Side-chain substitutions in an antibody against an ABM domain-containing protein

Our target is an ABM domain-containing protein, or possibly a single domain of it, with this sequence: MLLIIGTIRLPPDRLDEARPVMERMVRASRAEDGCLEYSYAQDVLDPGLIRITEVWRARPALDAHFRSPHLADWRASWPGLGIGERNLVLYEAGEAMPT

The site we are looking at spans a helical stretch and a neighbouring strand, where exposed hydrophobic side chains lie among charged ones. The binder is an antibody Fv, and it starts out as: VH: EVQLVESGGGLVQPGGSLRLSCAASGFTLSHFDMNWVRQAPGKGLEWVGEITAKFYDYTTHYAESVKGRFTISRDDSKNSLYLQMNSLKTEDTAVYYCARLPSDILVMVGPNGNKSPWGQGTTVTVSS VL: DIVMTQTPLSLSVTPGQPASISCKSSQSLESPLYTAAINWVLQKPGQSPQRLIKEGYQRDSGVPDRFSGSGSGTDFTLKISRVEAEDVGVYYCMQFLKDTTFGQGTKLEIK

Structure prediction before any mutation:
Amino acid sequence: MLLIIGTIRLPPDRLDEARPVMERMVRASRAEDGCLEYSYAQDVLDPGLIRITEVWRARPALDAHFRSPHLADWRASWPGLGIGERNLVLYEAGEAMPT
Amino acid sequence: EVQLVESGGGLVQPGGSLRLSCAASGFTLSHFDMNWVRQAPGKGLEWVGEITAKFYDYTTHYAESVKGRFTISRDDSKNSLYLQMNSLKTEDTAVYYCARLPSDILVMVGPNGNKSPWGQGTTVTVSS
Amino acid sequence: DIVMTQTPLSLSVTPGQPASISCKSSQSLESPLYTAAINWVLQKPGQSPQRLIKEGYQRDSGVPDRFSGSGSGTDFTLKISRVEAEDVGVYYCMQFLKDTTFGQGTKLEIK
Repeated sequence: MLLIIGTIRLPPDRLDEARPVMERMVRASRAEDGCLEYSYAQDVLDPGLIRITEVWRARPALDAHFRSPHLADWRASWPGLGIGERNLVLYEAGEAMPT
Repeated sequence: EVQLVESGGGLVQPGGSLRLSCAASGFTLSHFDMNWVRQAPGKGLEWVGEITAKFYDYTTHYAESVKGRFTISRDDSKNSLYLQMNSLKTEDTAVYYCARLPSDILVMVGPNGNKSPWGQGTTVTVSS
Repeated sequence: DIVMTQTPLSLSVTPGQPASISCKSSQSLESPLYTAAINWVLQKPGQSPQRLIKEGYQRDSGVPDRFSGSGSGTDFTLKISRVEAEDVGVYYCMQFLKDTTFGQGTKLEIK
């Protein structure tokens, strides 16, 4: 499995404007073959910080995601929404283990 | 702290060879594409070439001016990058930097993945 | 080969005044992975280069907000809203869509 965890920064007063764009991106990504998790979440202590969690089955699925039209549309929206400070980390993860 | 430190520069005659080294610290080298960039005296920056991250299968790419003469390699167990320079010419005289250049979502691993460090440079002089 | 053309090549600015540097690419720098495959780099006198602006518009950590990047397609601009003495050096645009290519550099001096 491939795991992507990190953050982006959004001006808090632009969240209402960004929400439908983020929703479109999340819904399209969750519909992709090999997407096991795709989530954006606002940090409860930092309203400008959006936490990102993605889980992909394998490299071919993630490569297809990186070529997707919805990712390109999402990235094109960033300057107009003031989104920046992307800090994403990719992990190769083993089998999920129950806790 | 993220650091890159070049070494191995010096004076060499035309047609000679040198091997430059770049020691990386504060990040895992195999997660990132790595680059060599040079700057001739009084001139601008010139890209020399790259070696890609493990995720991209360690492929190499070179500027046309050095293709066939220069070879980039990495030793991820030593967290080190290398530039083998053969058949050196006077126009290869420059300060050589190793650098982590592009933003790339695929290779941002760990808390320092957003940084774009450059080394301090090592000087190569090719003259008779 | 993607050619990066900077204008002007030299700029002399009175402290507190704005500065603007243009960079034009021979091909579109749009990418599915980036807003734009272009960074801005500053080399201060006697120092190694350092990135200022990534992906066309995003300031790196510790870069003052008087620096801004904009543009799309083939036309990009770096602006300094109020030039300070510490801003002297050579500014380069660089593309990373296919290999890497630098602009010629723009030397910023204080008048």

Everything that follows, structures and outcomes alike, comes from computational prediction of the interface, with nothing measured. Residues are numbered sequentially along each chain, without a standard antibody scheme.

In the starting model, the heavy chain lies against target Arg59, Phe66, Leu88 and Leu90. The light chain's first binding loop, CDR-L1, follows the helical stretch from target Phe66 to Pro79, while CDR-L2 reaches across to target Ile83, Glu85 and Arg86. Each candidate makes one substitution in the best design so far and is compared with that design.

We begin with light-chain Tyr57Val. Next to the starting design, this candidate is predicted to bind far worse. The tyrosine, in CDR-L2, rests against target Trp78 and Pro79 and hydrogen-bonds to the backbone of target Ile83. With valine, the antibody cannot be placed reliably on the target. A short side chain with no hydroxyl presumably does neither job, and we keep tyrosine.

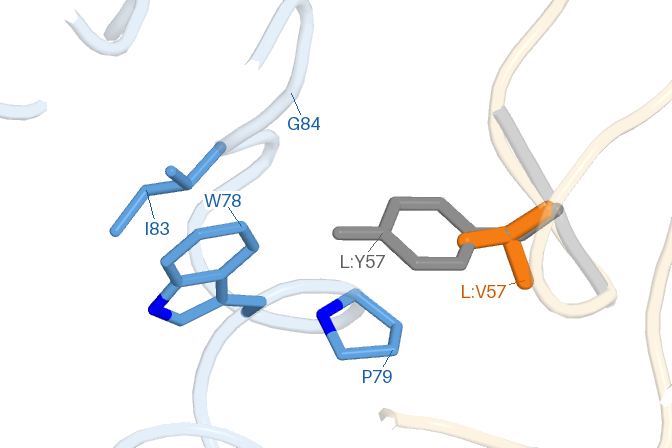
Light-chain Tyr57Val laid onto the earlier design's pose, with the old side chain gray, the new one orange, and target Trp78, Pro79 and Ile83 blue. Only one of the repeated predictions is pictured each time, with dashes for its possible hydrogen bonds; a bond that most other predictions lack is treated as absent in the text.

With light-chain Gln58Asn installed, we expect a far inferior binder. Glutamine at this CDR-L2 position hydrogen-bonds to the backbone of target Glu85, whereas the asparagine candidate yields no trustworthy complex. Asparagine offers the same amide on an arm one carbon shorter, so it may simply fall short of the strand. Glutamine stays.

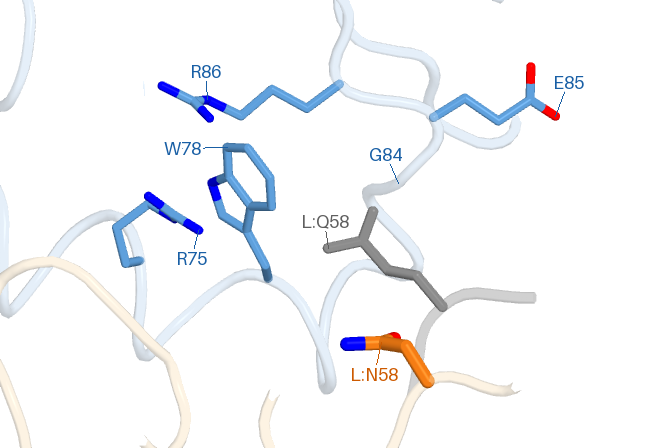
Light-chain Gln58Asn, with target Gly84, Glu85 and Arg86.

Now take heavy-chain Gly110Phe, which seems to hurt predicted binding badly. This CDR-H3 glycine only grazes target Val89, and once it becomes phenylalanine the binding arrangement is uncertain. The contacts do not explain so large a loss. The ring may lack room, or the loop may need a backbone shape that glycine adopts easily. We leave it as glycine.

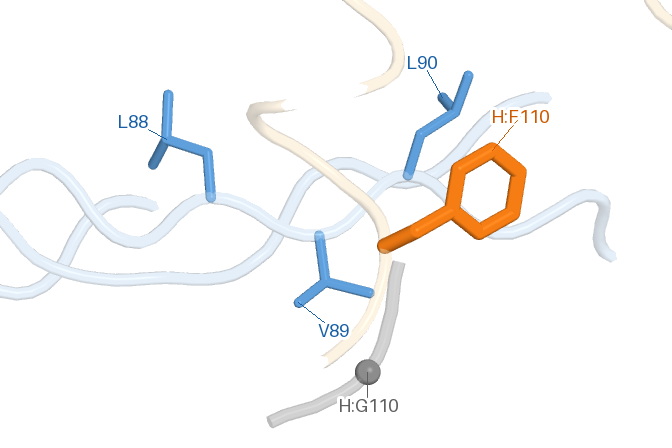
Heavy-chain Gly110Phe laid onto the earlier design's pose, with target Leu88, Val89 and Leu90.

The binder is next altered by light-chain Leu33Asp, and its modelled grip loosens greatly. Leucine, in CDR-L1, lies against target Phe66 while its backbone hydrogen-bonds to target Arg75. Aspartate gives no dependable structure to inspect, but burying a charge against a phenyl ring is generally costly, because the charge must shed water without gaining a partner. The substitution is dropped.

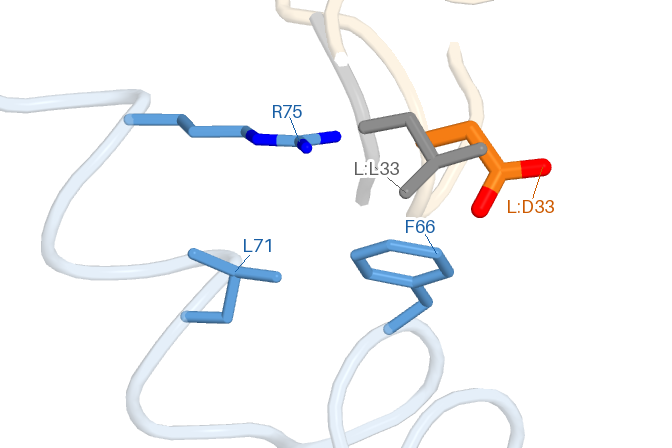
Light-chain Leu33Asp, with target Phe66, Leu71 and Arg75.

Compared with the best design so far, still our starting one, light-chain Leu33Phe is predicted to bind worse. Here too, the model cannot settle what replaces leucine's contact with target Phe66. The penalty is milder than for aspartate, which suggests that hydrophobic character matters here, but that size and shape matter as well. Leucine remains.

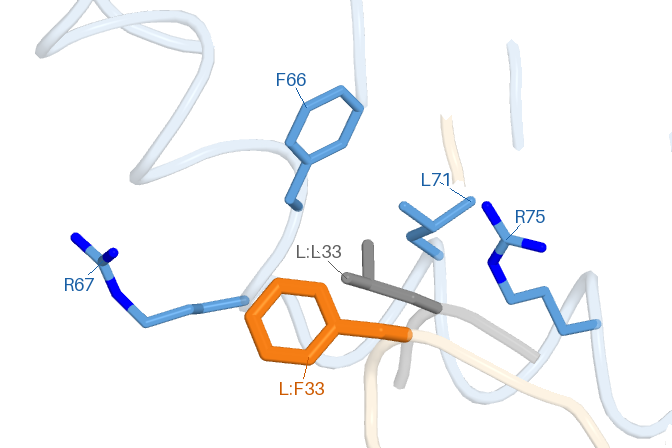
Light-chain Leu33Phe, with target Phe66, Arg67, Leu71 and Arg75.

With light-chain Thr35Val in place, the prediction is a superior binder. Threonine in CDR-L1 touches target Pro79 and hydrogen-bonds to the backbone of target Arg75. Valine swaps the hydroxyl for a methyl, giving up that bond and nestling against both Trp78 and Pro79 of the target. Those rings plausibly prefer a nonpolar neighbour.

Other contacts shift as well. Heavy-chain Ile105 meets target Arg86 and light-chain Pro32 meets target Arg67, while salt bridges disappear between heavy-chain Asp57 and target Arg59, and between light-chain Glu55 and target Arg75. We carry the valine forward.

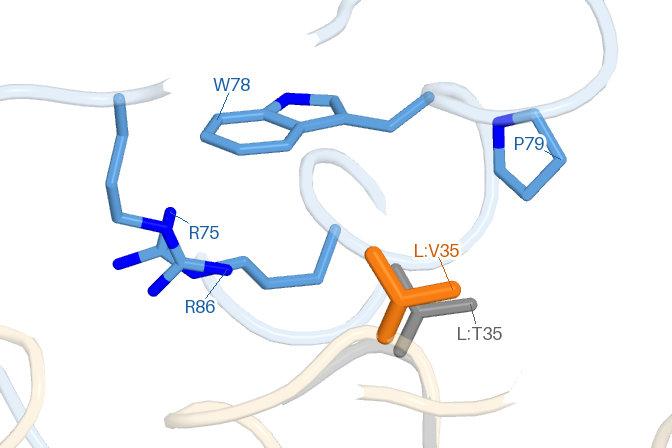
Light-chain Thr35Val, with target Arg75, Trp78 and Pro79.

Heavy-chain Met108Phe looks roughly neutral for computed binding. In the current model, this CDR-H3 methionine lies along target Arg86 and Asn87, and its backbone hydrogen-bonds to that of target Leu88. Phenylalanine contacts target Leu90 instead, and heavy-chain Ile105 loses touch with target Arg86. The new hydrophobic contact may about repay what is lost, and methionine is retained.

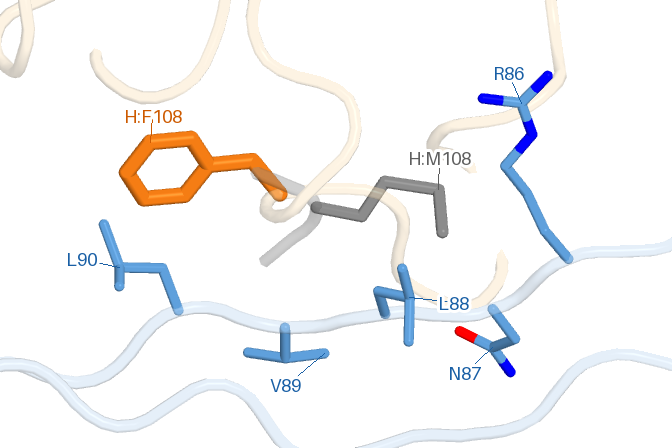
Heavy-chain Met108Phe, with target residues Arg86 through Leu90.

We alter the binder by light-chain Tyr57Phe, and its predicted hold becomes far weaker. Tyrosine touches target Pro79 and bonds to the backbone of target Ile83, while phenylalanine merely brushes the latter. Heavy-chain Asp57 regains its salt bridge with target Arg59, but heavy-chain Ile105 parts from target Arg86, and light-chain Pro32 from target Leu71. Since only a hydroxyl is removed, and valine lacks it too, that group's hydrogen bond is probably an anchor. Tyrosine stays.

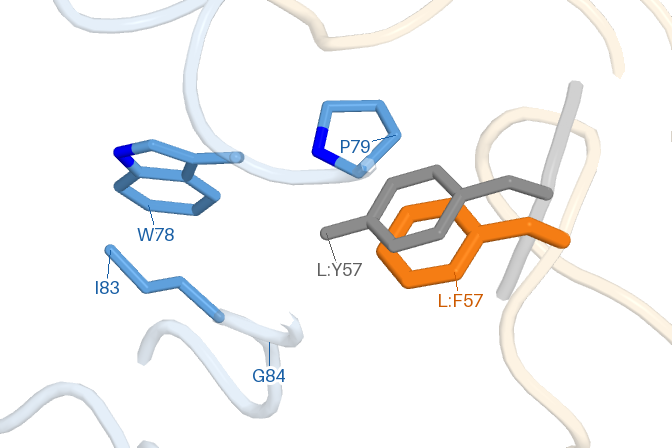
Light-chain Tyr57Phe, with target Trp78, Pro79, Ile83 and Gly84.

Next to the best design so far, heavy-chain Tyr56Trp is predicted to bind better. Tyrosine at this CDR-H2 position hardly reaches target Arg59, whereas tryptophan settles against target Phe66. Its neighbour, heavy-chain Phe55, also picks up target Leu62 and Phe66, although heavy-chain Ile105 loses target Arg86. The larger ring appears to fill out a hydrophobic cluster, and it goes forward with the valine.

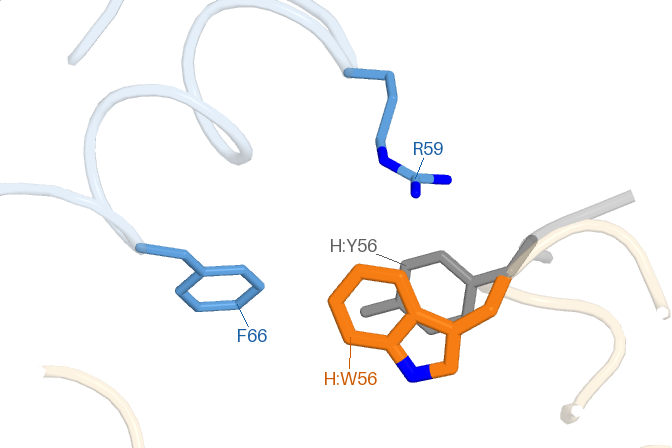
Heavy-chain Tyr56Trp, with target Arg59 and Phe66.

Install light-chain Glu30Arg, and the expected result is a stronger binder. The CDR-L1 glutamate has no consistent contact with the target. Arginine stretches over target Ala72 and forms a salt bridge with target Asp73. A long, positive side chain likely suits this acidic spot on the helix, where a negative one could be repelled. This candidate becomes the best design so far.

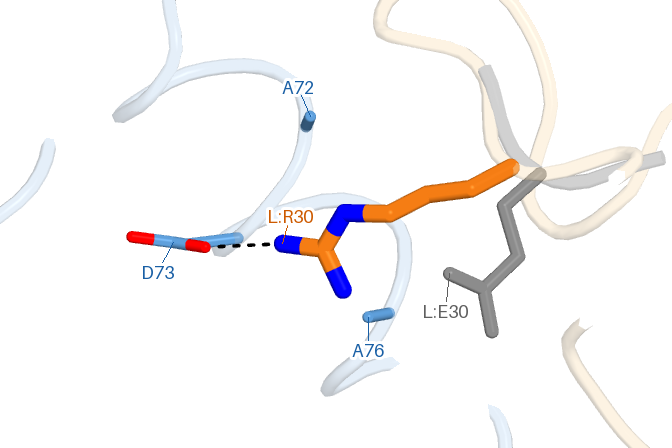
Light-chain Glu30Arg, with target Ala72, Asp73 and Ala76.

Turning to light-chain Gln58Leu, it seems to help modelled binding. At this stage glutamine touches target Gly84 and hydrogen-bonds to its backbone. Leucine cannot make that side-chain bond, but it lies across both Gly84 and Glu85 of the target. Close nonpolar contact with the strand can apparently replace a hydrogen bond, and the earlier asparagine may have supplied neither. We adopt leucine.

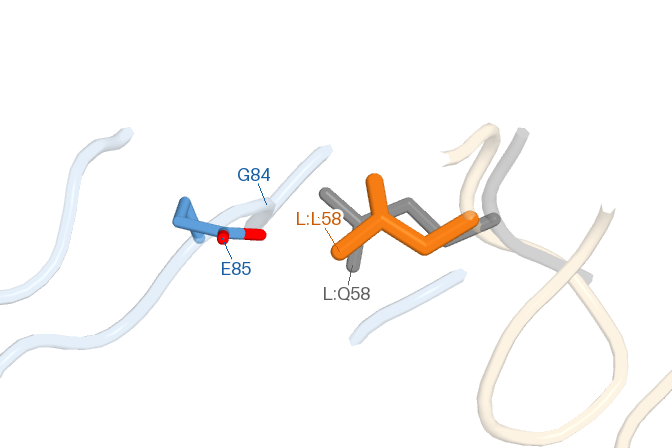
Light-chain Gln58Leu, with target Gly84 and Glu85.

When the binder is changed by light-chain Leu58Asp, its computed grip slackens sharply. Aspartate only skims target Gly84 and Glu85, which leucine covers. Heavy-chain Asn114 also loses its hydrogen bond and close contact with target Glu85, and light-chain Arg30 comes off target Ala72. Like asparagine, aspartate is short and polar, and it probably adds repulsion from the target's glutamate. We keep leucine.

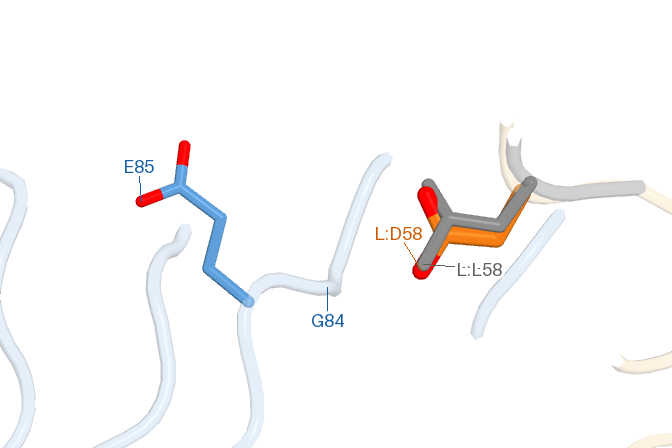
Light-chain Leu58Asp, with target Gly84 and Glu85.

Set beside the best design so far, light-chain Val35Gln binds far worse in the prediction. Glutamine keeps valine's contact with target Pro79 but trades target Trp78 for Arg75, and light-chain Leu58 slips off target Glu85. Taken with threonine, this suggests that the position suits a compact, nonpolar side chain that can sit against the target's tryptophan. Valine remains.

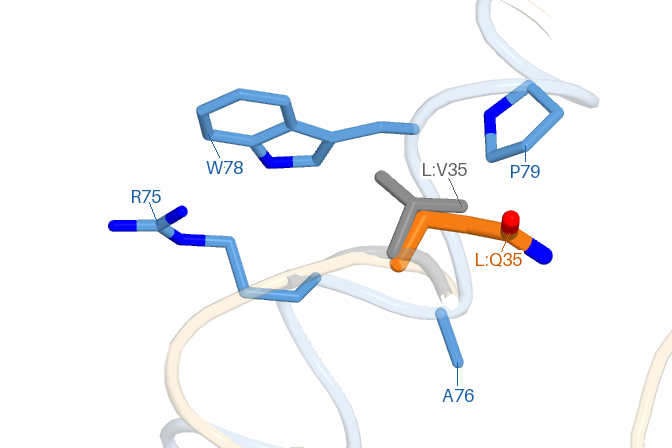
Light-chain Val35Gln, with target Arg75, Ala76, Trp78 and Pro79.

With light-chain Ser31Gln, we expect a roughly equivalent binder. Serine in CDR-L1 makes only glancing contact with target Ala72 and Arg75, and glutamine just brushes the alanine. Light-chain Leu33 gains a backbone hydrogen bond to target Arg75, while heavy-chain Asn114 sits less closely against target Glu85. Neither serine nor glutamine seems to contribute much, and serine stays.

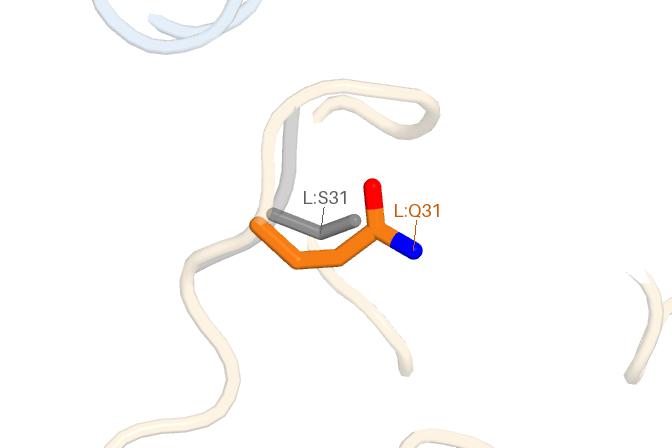
Light-chain Ser31Gln, with no target residue near enough to be drawn.

Heavy-chain Ile105Val appears to make little difference to predicted binding. Isoleucine in CDR-H3 leans on target Phe66. Valine, one carbon smaller, loses that contact and only grazes target Arg75 and Arg86, and heavy-chain Asn114 again eases away from target Glu85. Perhaps the other residues around target Phe66 cover it well enough to absorb the change. We continue with isoleucine.

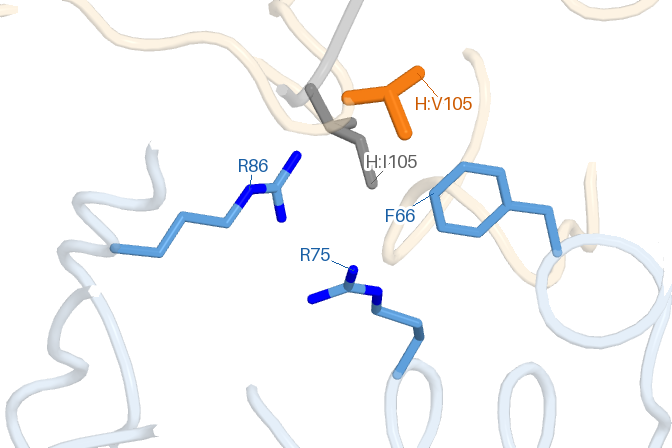
Heavy-chain Ile105Val, with target Phe66, Arg75 and Arg86.

Alter the binder by light-chain Pro32Val, and its modelled grip loosens. This CDR-L1 proline fits among target Phe66, Arg67, Leu71 and Ala72, with a backbone hydrogen bond to target Arg75. Valine loses the phenylalanine contact and the bond, though light-chain Leu33 now bonds to that arginine. Light-chain Arg30 and Leu58 also lose target Ala72 and Glu85, respectively. Proline's rigid ring may hold the loop in shape, and it is kept.

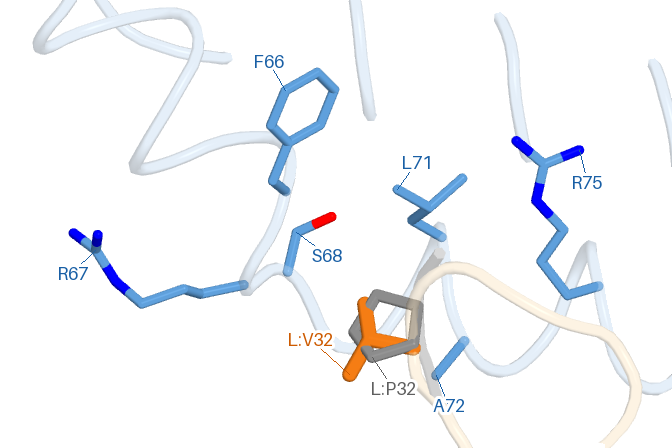
Light-chain Pro32Val, with target Phe66, Arg67, Leu71, Ala72 and Arg75.

Against the best design so far, light-chain Pro32Phe is predicted to bind far worse. Phenylalanine touches target Arg67, Ser68 and Ala72, giving up proline's contacts with target Phe66 and Leu71 and the bond to target Arg75. The bulky ring seems unable to occupy proline's niche, which would explain a larger penalty than valine's. Proline stays again.

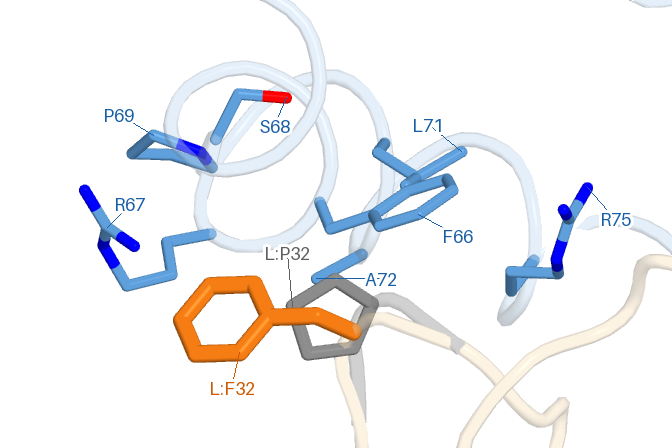
Light-chain Pro32Phe, with target Phe66, Arg67, Ser68, Leu71, Ala72 and Arg75.

With heavy-chain Asp33Ser installed, the binder is computed to be about equivalent. Neither residue at this CDR-H1 position makes lasting contact with the target, so removing the charge presumably matters little to the interface. The substitution is not carried forward.

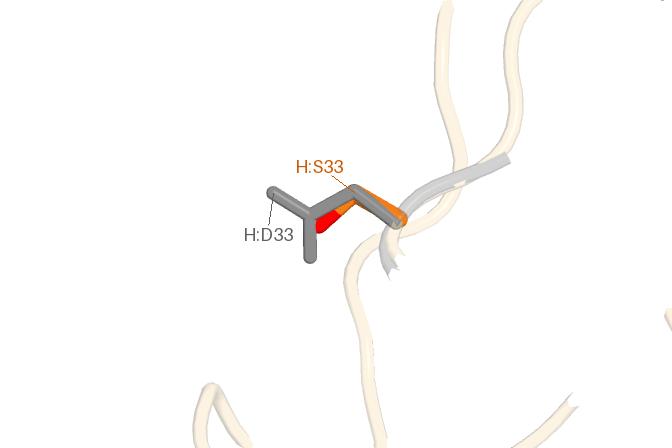
Heavy-chain Asp33Ser, with no target residue close enough to appear.

The best design overall therefore combines heavy-chain Tyr56Trp with light-chain Glu30Arg, Thr35Val and Gln58Leu. It is predicted to bind far better than the start, with a confidently modelled interface, and its sequence is: VH: EVQLVESGGGLVQPGGSLRLSCAASGFTLSHFDMNWVRQAPGKGLEWVGEITAKFWDYTTHYAESVKGRFTISRDDSKNSLYLQMNSLKTEDTAVYYCARLPSDILVMVGPNGNKSPWGQGTTVTVSS VL: DIVMTQTPLSLSVTPGQPASISCKSSQSLRSPLYVAAINWVLQKPGQSPQRLIKEGYLRDSGVPDRFSGSGSGTDFTLKISRVEAEDVGVYYCMQFLKDTTFGQGTKLEIK

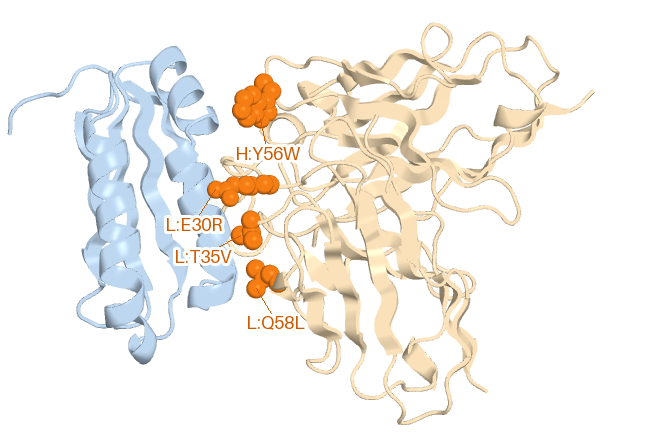
The whole final complex, with the target pale blue, the binder pale orange, and the side chains that differ from the start as orange spheres.

So what does this target want from a binder? The predictions favor a close-fitting hydrophobic surround for target Phe66, with aromatic rings at heavy-chain Phe55 and Trp56 alongside light-chain Pro32 and Leu33. Heavy-chain Ile105 joins that cluster but tolerates valine, and heavy-chain Leu106 covers target Ile4 and Leu90. Along the helical stretch, they favor a positive light-chain Arg30 opposite target Asp73, and a small, nonpolar light-chain Val35 against target Trp78 and Pro79.

Toward the strand, they favor light-chain Tyr57, with its hydroxyl available to the backbone of target Ile83, and a nonpolar light-chain Leu58 over target Gly84 and Glu85. The final model also pairs target Glu85 with heavy-chain Asn114 and the light-chain framework residue Lys54, and target Arg86 with light-chain Glu55, although no substitution tests those partners directly.

The predictions argue against bulky rings at light-chain positions 32 and 33 or in place of heavy-chain Gly110, and against aspartate at light-chain positions 33 and 58. On the light chain, they also disfavor valine at 32, glutamine at 35, asparagine at 58 and losing the tyrosine at 57. Overall, they favor nonpolar side chains sized to their niches, supported by a well-placed hydroxyl and complementary charges.